# An antibody Fv against ribosomal protein uS15

The target was small ribosomal subunit protein uS15 from Leptospira borgpetersenii serovar Hardjo-bovis.

Target sequence: MIAAEQKKQIISNFARKAGDTGSTEVQIALIDARIKELNEHFKSHKKDFHSKTGLLRLVGKRKKLLDYLKRTELDRYKKLIETLGLRK

Starting Fv: VH: EVQLVESGGGLVQPGGSLRLSCAASGFTLSSNFMNWVRQAPGKGLEWVGQIIKIYPDYTTHYAESVKGRFTISRDDSKNSLYLQMNSLKTEDTAVYYCARINLFRSESFYWGQGTTVTVSS VL: DIVMTQTPLSLSVTPGQPASISCKSSQSLLYSDGINALNWVLQKPGQSPQRLIYEASKRDSGVPDRFSGSGSGTDFTLKISRVEAEDVGVYYCMQEYLSLTFGQGTKLEIK

Here is the predicted structure of the unmutated complex.
């Protein structure tokens, strides 16, 4: 679980407006941070199958939100994937 | 209040290296997008690059003119931003500013006083 | 790259008279949520840059009412309704749509 202070930092960096805690960019950034945290966990806990199920669920959710953003807000999508380092 | 103080400028020969520092106070770097912007003598402003915190890591982006030669880093324990400049060219001569600019929204805009880098033989 | 083109590049104004600066971008800066990613920045002689206008038309904190921004998409304008001596300096438009780029600057002088 991401610490409350780190969550505030992510929201602050990706919010579209002051007070924005729920935009698609914010939701994707929060999920992305959790995925990266879980990937670090697996480097030292390779047999934790419960956490692997959670990771796969989060990856699916991030993809769903990214697909939605790409379909509805292409320019915002491009900016977000470049910023998060997801560009392939 | 927010302050950004650049240091480390000086005279250096072409092909040389120099490391600039930017000390931040009044806010925590880890929660902000940070940029380097430069201004050649008698010229306009040119963006150099940025660094942002993407928990748990960070990402950097650079202007094409400095890619592969310049590296932005930070030390959160010192609340400081750095610009490592290698393979310097005479066209890198400029005043270098660090600046807090968020690309996703325009809530803040703070610049330091700048530090001067002169690249000449 | 998004190219920002300012006109005029130099402007000499009698105190108390208006001034107008144009900025054109090579592509639209308008996001689908209605935000224009365009700022106006002033660099006074011997000083670091300061922001005047963000989101094309919003004045930054502490910026006098005589400064106003307008425009959308590719065409933007900064107006100073009555120029004062402290307004001298170089004015830049700056886009933040995908990255950061600046116009060439407009030098404002008092006549």
């Amino acid at each position: 679980m991401i610490a409350a202070e780190q969550k505030k930092q992510i929201i602050s960096n990706f919010a579209r407006k002051a007070g924005d805690t729920g935009s698609t960019e914010v939701q994707i950034a929060l999920i992305d941070a959790r995925i990266k945290e879980l990937n670090e966990h697996f480097k030292s806990h390779k047999k934790d199958f419960h956490s692997k199920t959670g990771l796969l669920r989060l990856v699916g959710k991030r993809k769903k939100l990214l697909d939605y953003l790409k379909r509805t807000e292409l320019d915002r999508y491009k900016k977000l994937i470049e910023t998060l380092g997801l560009r392939k | 209040e927010v302050q950004l103080v650049e240091s480390g400028g000086g005279l250096v020969q072409p092909g040389g290296s120099l490391r600039l520092s930017c000390a931040a106070s009044g806010f925590t770097l880890s929660s902000n997008f940070m940029n380097w912007v430069r201004q050649a003598p008698g010229k306009g402003l040119e963006w150099v690059g940025q660094i942002i915190k993407i928990y748990p890591d960070y990402t950097t982006h650079y202007a094409e003119s400095v890619k592969g030669r310049f590296t932005i880093s930070r030390d959160d324990s010192k609340n400081s931003l750095y610009l490592q400049m290698n393979s310097l060219k005479t066209e890198d001569t400029a005043v270098y500013y660090c600046a807090r600019i968020n690309l996703f929204r325009s809530e803040s805009f703070y610049w330091g006083q700048g530090t001067t880098v002169t690249v000449s033989s | 790259d998004i190219v920002m083109t300012q006109t005029p590049l130099s402007l000499s104004v009698t105190p108390g008279q208006p001034a107008s600066i144009s900025c054109k971008s090579s592509q639209s800066l308008l996001y689908s949520d209605g935000i224009n990613a365009l700022n106006w920045v002033l660099q006074k002689p011997g000083q670091s840059p300061q922001r005047l206008i963000y989101e094309a038309s919003k004045r930054d904190s502490g910026v006098p009412d005589r400064f106003s921004g307008s425009g959308s998409g590719t065409d933007f304008t900064l107006k100073i309704s009555r120029v004062e001596a402290e307004d001298v300096g170089v004015y830049y438009c700056m886009q933040e749509y995908l990255s950061l780029t600046f116009g060439q600057g407009t030098k404002l002088e008092i006549k």

The site was largely helical, mixing nonpolar target residues such as Phe14, Leu80 and Leu84 with charged ones such as Arg16, Lys36, Glu40, Asp75 and Lys79. Binder residues are marked heavy or light, and numbering is sequential along each chain. Every structure was modeled, and every outcome was a prediction drawn from such models, not a measurement.

## Light CDR2, heavy CDR1 and light CDR3

The first mutant carried light p.Lys58Asn, in CDR2. The starting Fv could not be placed reliably on the target, so the lysine had no assignable partners. The replacement probably diminished predicted binding. Placement stayed uncertain, offering no explanation, and the start remained the running best.

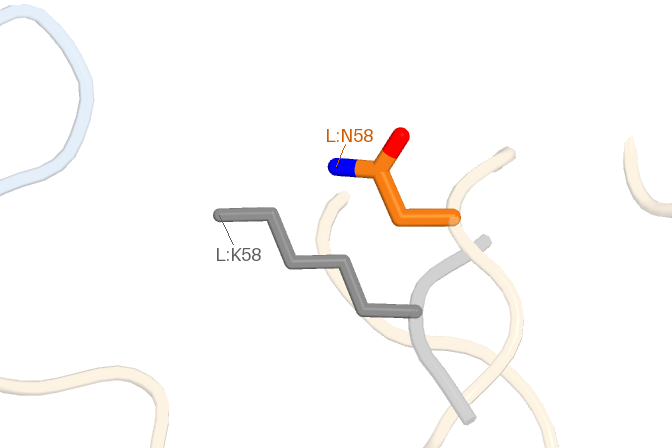
Light p.Lys58Asn, with the old side chain gray and the new one orange; target residues, blue in close-ups, were too distant to draw. These views use one predicted model apiece and draw its polar contacts as dashes; only those that persist from model to model count as bonds in the text.

Heavy p.Ser31Thr added a methyl group to a CDR1 residue whose contacts were likewise unknown. Computed binding held about level. No dependable pose emerged, and serine was kept.

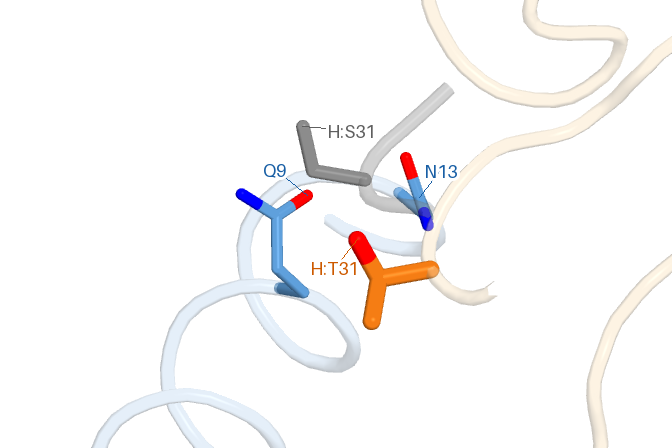
Heavy p.Ser31Thr with target Gln9 and Asn13.

The next mutant combined heavy p.Asn32Leu in CDR1 with light p.Glu96Gln and p.Tyr97Gly in CDR3, all at positions without established contacts. It underperformed the running best in silico and was dropped. With the pose still unresolved, no single replacement could be blamed.

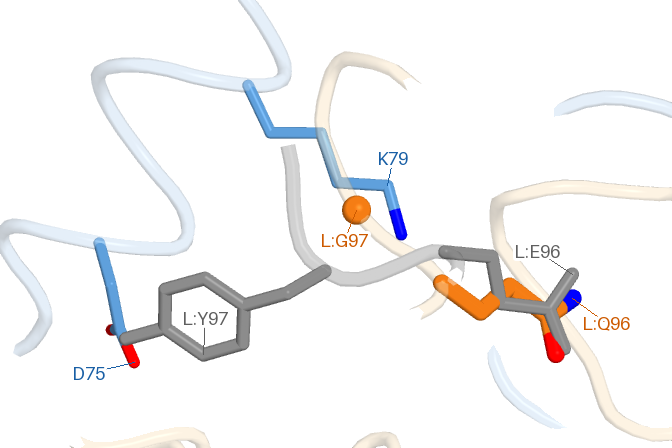
Light p.Tyr97Gly and p.Glu96Gln with target Asp75 and Lys79.

## Heavy CDR2 and both CDR3 loops

Another mutant combined heavy p.Asp57Tyr in CDR2, heavy p.Arg105Asn in CDR3 and light p.Glu96Lys, again at positions without established contacts. Computed binding went up sharply, and this became the running best, now with a defined pose. Heavy Tyr57 lay against target Lys36 and Glu40, hydrogen-bonding to the latter. Heavy Asn105 bonded to the backbone of target Ser12 and Ala15 and rested on Arg16, while the backbone of light Lys96 bonded to target Lys79. The old residues may each have faced like charges, around target Glu40, Arg16 and Asp75, but the credit belonged to the set.

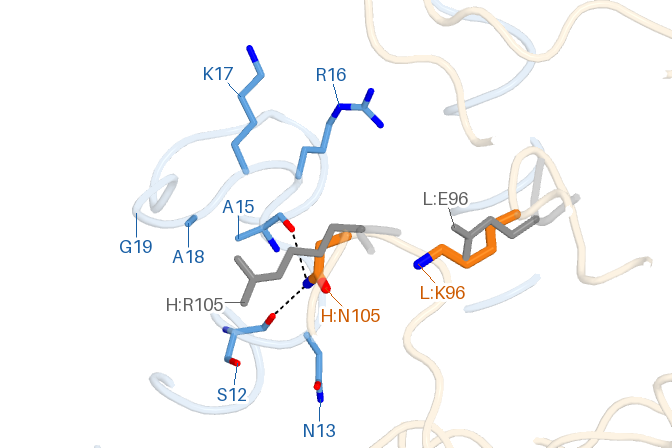
Heavy p.Arg105Asn and light p.Glu96Lys with target residues including Ser12, Ala15 and Arg16.

Heavy p.Leu103Pro altered a CDR3 residue whose backbone hydrogen-bonded to target Lys79. The replacement was computed to be slightly favorable and was carried forward. That bond survived, although neighboring heavy Phe104 lost touch with target Glu25. Proline may have stiffened the loop in a useful shape.

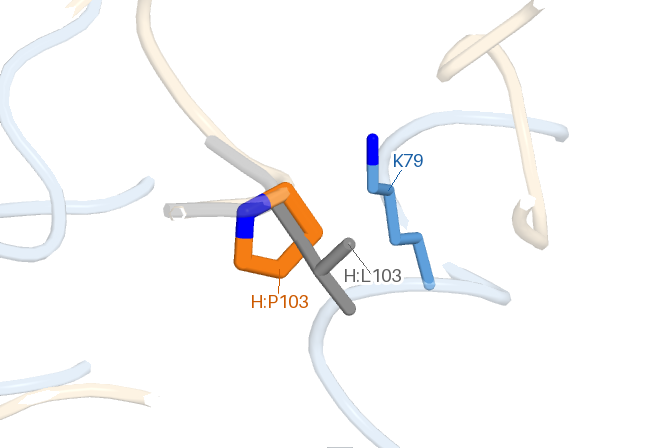
Heavy p.Leu103Pro with target Lys79.

## Around target Phe14 and Lys79

Heavy p.Phe33Leu removed a CDR1 ring that sat against target Asn13, Phe14 and Thr83. It was predicted to diminish binding, so phenylalanine stayed. Leucine only grazed Thr83. Heavy Ile52 gained contact with target Phe14 and Thr83, but apparently could not substitute for the broad aromatic surface.

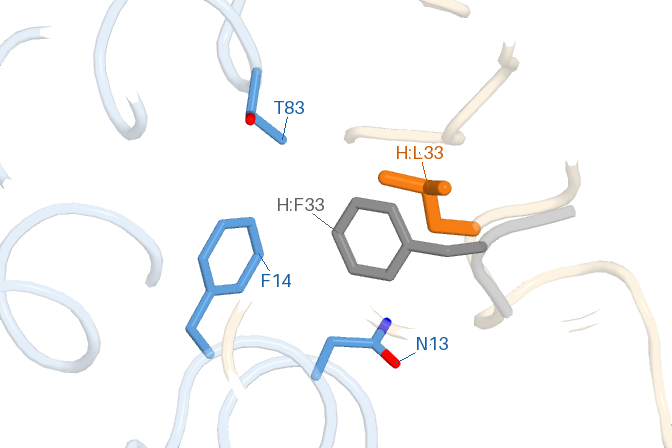
Heavy p.Phe33Leu with target Asn13, Phe14 and Thr83.

Light p.Lys96Met neutralized a residue that met target Lys79 through its backbone. Computed binding was essentially unchanged, and lysine was retained. Methionine preserved the backbone hydrogen bond, suggesting that a positive charge was dispensable here.

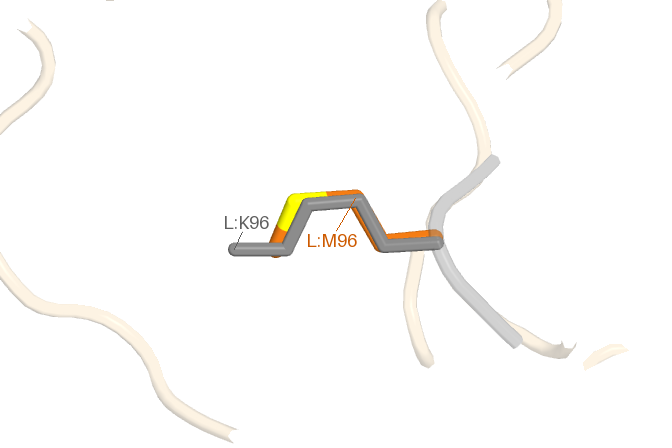
Light p.Lys96Met, with no target residue near enough to draw.

Heavy p.Phe104Asp replaced a CDR3 ring lodged among target Phe14, Lys79, Leu80 and Thr83. This mutant underperformed badly in silico and was discarded. The Fv no longer had a reliable pose. A short carboxylate probably could neither fill this largely nonpolar space nor repay the cost of shedding its water.

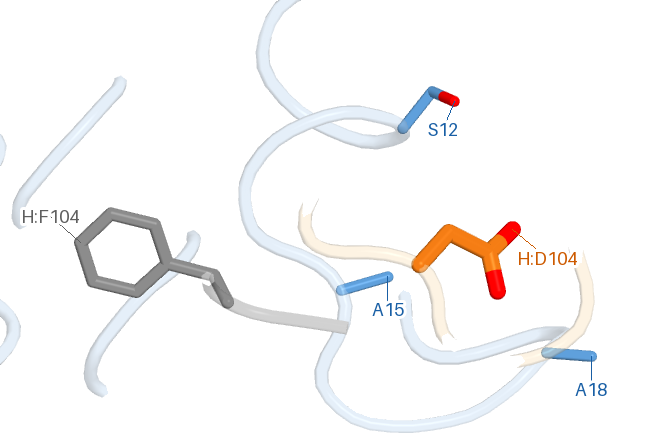
Heavy p.Phe104Asp, with the old binder laid onto the new pose, beside target Ser12, Ala15 and Ala18.

Heavy p.Asn105Thr changed the residue that bonded to the backbone of target Ser12 and Ala15 and leaned on Arg16. The replacement was computed to be roughly neutral, and asparagine stayed. Threonine rested on target Asn13 instead, and heavy Asn102 gained a hydrogen bond to that residue. Such gains may have offset the lost bonds.

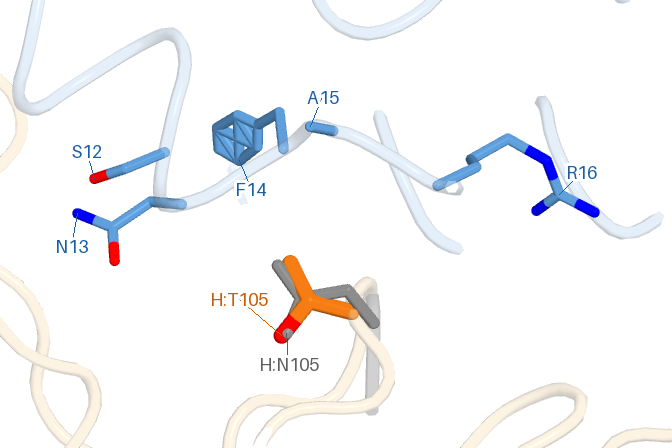
Heavy p.Asn105Thr with target Ser12 through Arg16.

Light p.Lys96Asp reversed the charge of the residue whose backbone bonded to target Lys79. Computed binding went down, leaving the running best unchanged. The bond persisted, although heavy Ser31 and Asn105 lost contacts, as they had with methionine. Since methionine was tolerated, the likelier cause was the negative charge, perhaps repelled by target Asp75.

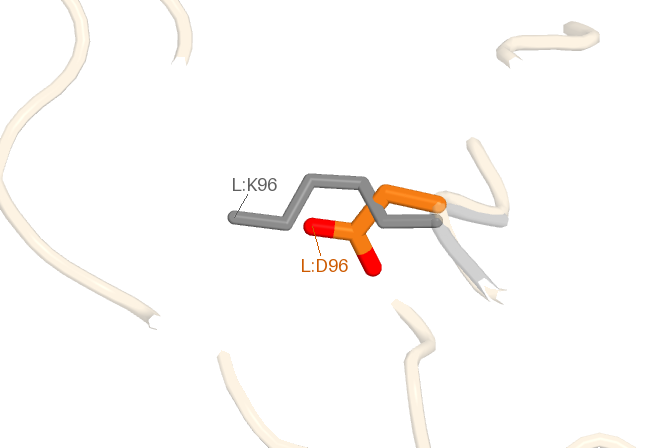
Light p.Lys96Asp, with no target residue within drawing distance.

## Heavy CDR2 and target Lys36

Heavy p.Thr59Glu lengthened a side chain that only skimmed target Glu82 through Gly85. The mutant matched the running best in silico and was not adopted. Glutamate formed a salt bridge with target Lys36 and contacted Leu84, but heavy Tyr57 lost its hydrogen bond to target Glu40. The new ion pair seemed to be a trade for existing interactions.

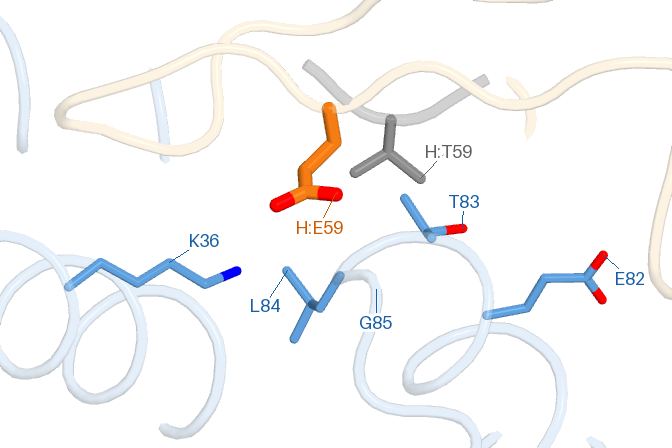
Heavy p.Thr59Glu with target Lys36 and Glu82 through Gly85.

Heavy p.Pro56Lys replaced a proline resting against target Lys36 and Glu40. It was predicted to boost binding and joined the running best. The lysine itself found no lasting partner, but heavy Tyr55 gained contact with target Ile2 and Lys36, and heavy Phe104 regained target Glu25. Releasing the proline's backbone constraint may have let the loop settle better, and a positive charge may have suited nearby target Glu37 and Glu40.

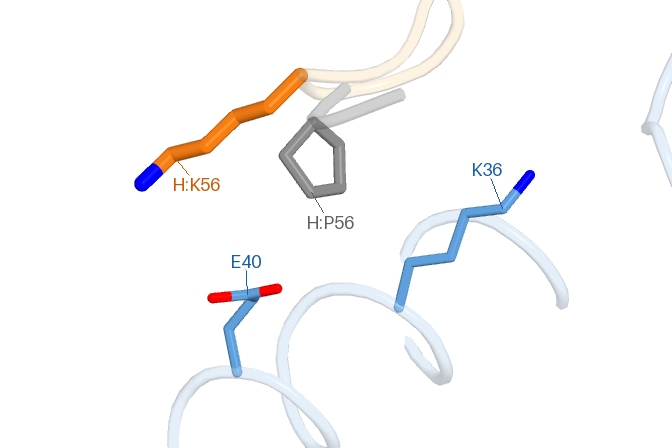
Heavy p.Pro56Lys with target Lys36 and Glu40.

## Heavy CDR3 and target Lys79

Heavy p.Pro103Leu restored the original residue where proline's backbone bonded to target Lys79. Computed binding slipped slightly, so proline remained. Leucine made the same bond, while light Tyr31 lost contact with target Arg16. Both directions of this exchange thus pointed to a small preference for proline, plausibly through loop shape.

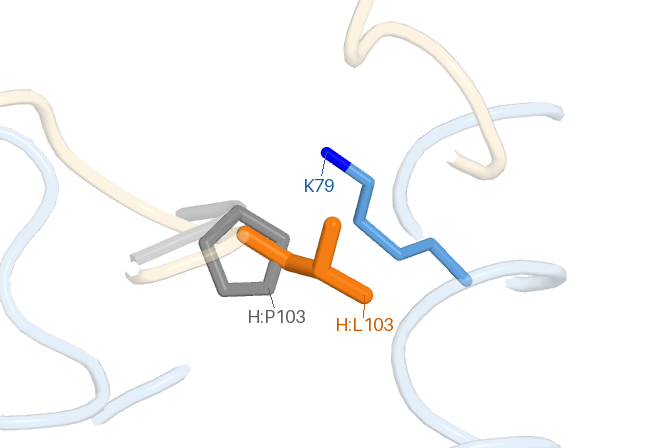
Heavy p.Pro103Leu with target Lys79.

Heavy p.Phe104His put a smaller, more polar ring where phenylalanine touched target Phe14, Glu25, Lys79, Leu80 and Thr83. Predicted binding scarcely moved, and phenylalanine was kept. Histidine retained all these partners except Glu25 and added a hydrogen bond to Thr83. Set beside the aspartate result, this suggested that the site needed a ring and could tolerate some polarity.

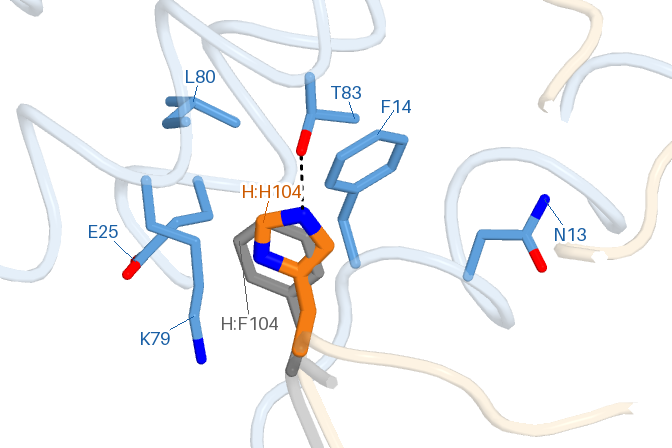
Heavy p.Phe104His with target residues including Phe14, Lys79, Leu80 and Thr83.

## Heavy CDR1 and CDR2

Heavy p.Asn32His changed a CDR1 residue that merely brushed target Asn13. The mutant outperformed the running best in silico and took its place. Histidine touched Asn13 just as lightly, and elsewhere heavy Thr59 settled against target Leu84. These contacts did not clearly explain the gain.

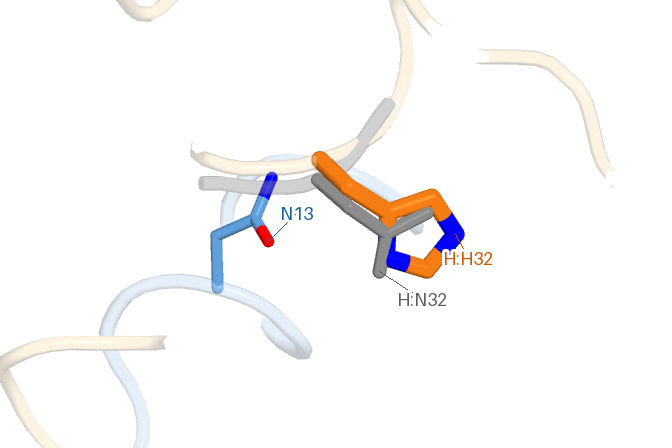
Heavy p.Asn32His with target Asn13.

Heavy p.Phe33Asp put an acid in place of the ring covering target Asn13, Phe14 and Thr83. It was computed to be strongly unfavorable and was dropped. Aspartate held no stable contact, and heavy Ile54 drew away from target Phe14 and Ala33. Leucine had lost much of the packing here; aspartate lost it all and probably added the cost of a charge beside a nonpolar surface.

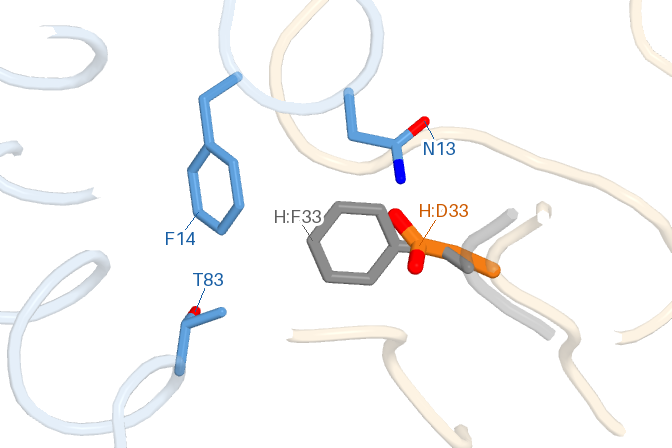
Heavy p.Phe33Asp with target Asn13, Phe14 and Thr83.

Heavy p.Tyr55Leu replaced a CDR2 ring spanning target Ile2, Lys36, Glu37 and Glu40. Computed binding fell, and tyrosine stayed. Leucine kept Ile2 but otherwise turned to target Gln6 and Ala33, while heavy Ile54 lost target Phe14, Lys36 and Leu84. The larger ring may have both covered the helix and positioned its neighbor.

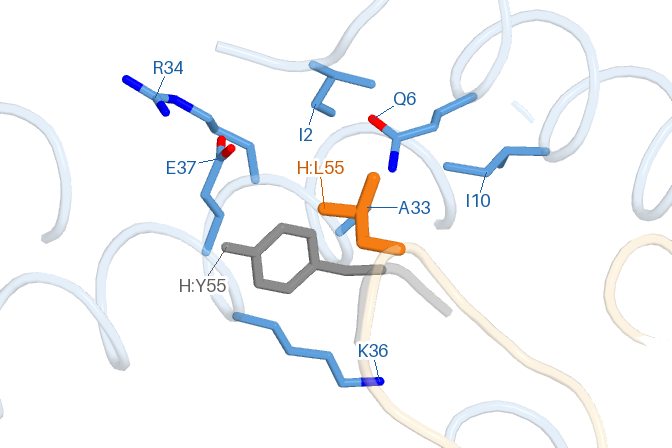
Heavy p.Tyr55Leu with target residues including Ile2, Gln6, Ala33, Lys36 and Glu37.

## The whole interface

The overall best design carried heavy p.Asn32His, p.Pro56Lys, p.Asp57Tyr, p.Leu103Pro and p.Arg105Asn, with light p.Glu96Lys. It far outperformed the start in silico, and its interface was modeled with confidence.

Final Fv: VH: EVQLVESGGGLVQPGGSLRLSCAASGFTLSSHFMNWVRQAPGKGLEWVGQIIKIYKYYTTHYAESVKGRFTISRDDSKNSLYLQMNSLKTEDTAVYYCARINPFNSESFYWGQGTTVTVSS VL: DIVMTQTPLSLSVTPGQPASISCKSSQSLLYSDGINALNWVLQKPGQSPQRLIYEASKRDSGVPDRFSGSGSGTDFTLKISRVEAEDVGVYYCMQKYLSLTFGQGTKLEIK

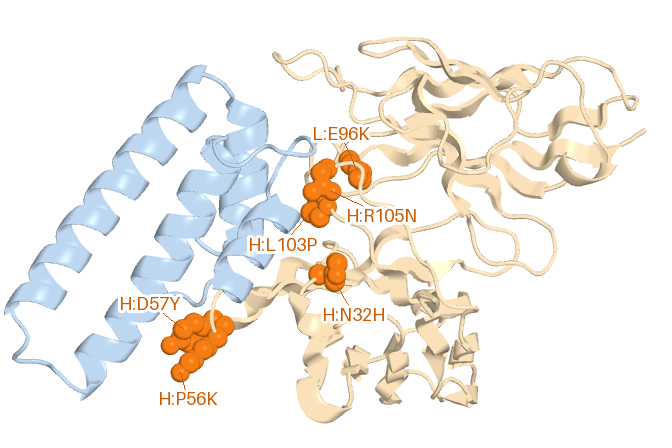
The final complex, with the target pale blue, the binder pale orange and side chains that differ from the start as orange spheres.

The predictions favored aromatic side chains at heavy 33 and 104, both against target Phe14 and Thr83. Phenylalanine did best of those tried at 33, while histidine served about equally at 104. They also favored tyrosine over leucine at heavy 55, along target Lys36 to Glu40. Heavy Tyr57 shared that stretch, though its contribution was never isolated. Heavy Ile54 packing and a salt bridge from light Asp33 to target Arg16 appeared in the model but went untested.

Around these contacts, the predictions favored lysine over proline at heavy 56, histidine over asparagine at heavy 32 and, slightly, proline at heavy 103, none through firm side-chain contact. Heavy 105 accepted either small polar residue, asparagine or threonine, and light 96 accepted lysine or methionine. An added salt bridge at heavy 59 brought no computed gain. The choices to avoid were aspartate at light 96, leucine at heavy 33 or 55 and, above all, aspartate in place of the rings at heavy 33 and 104.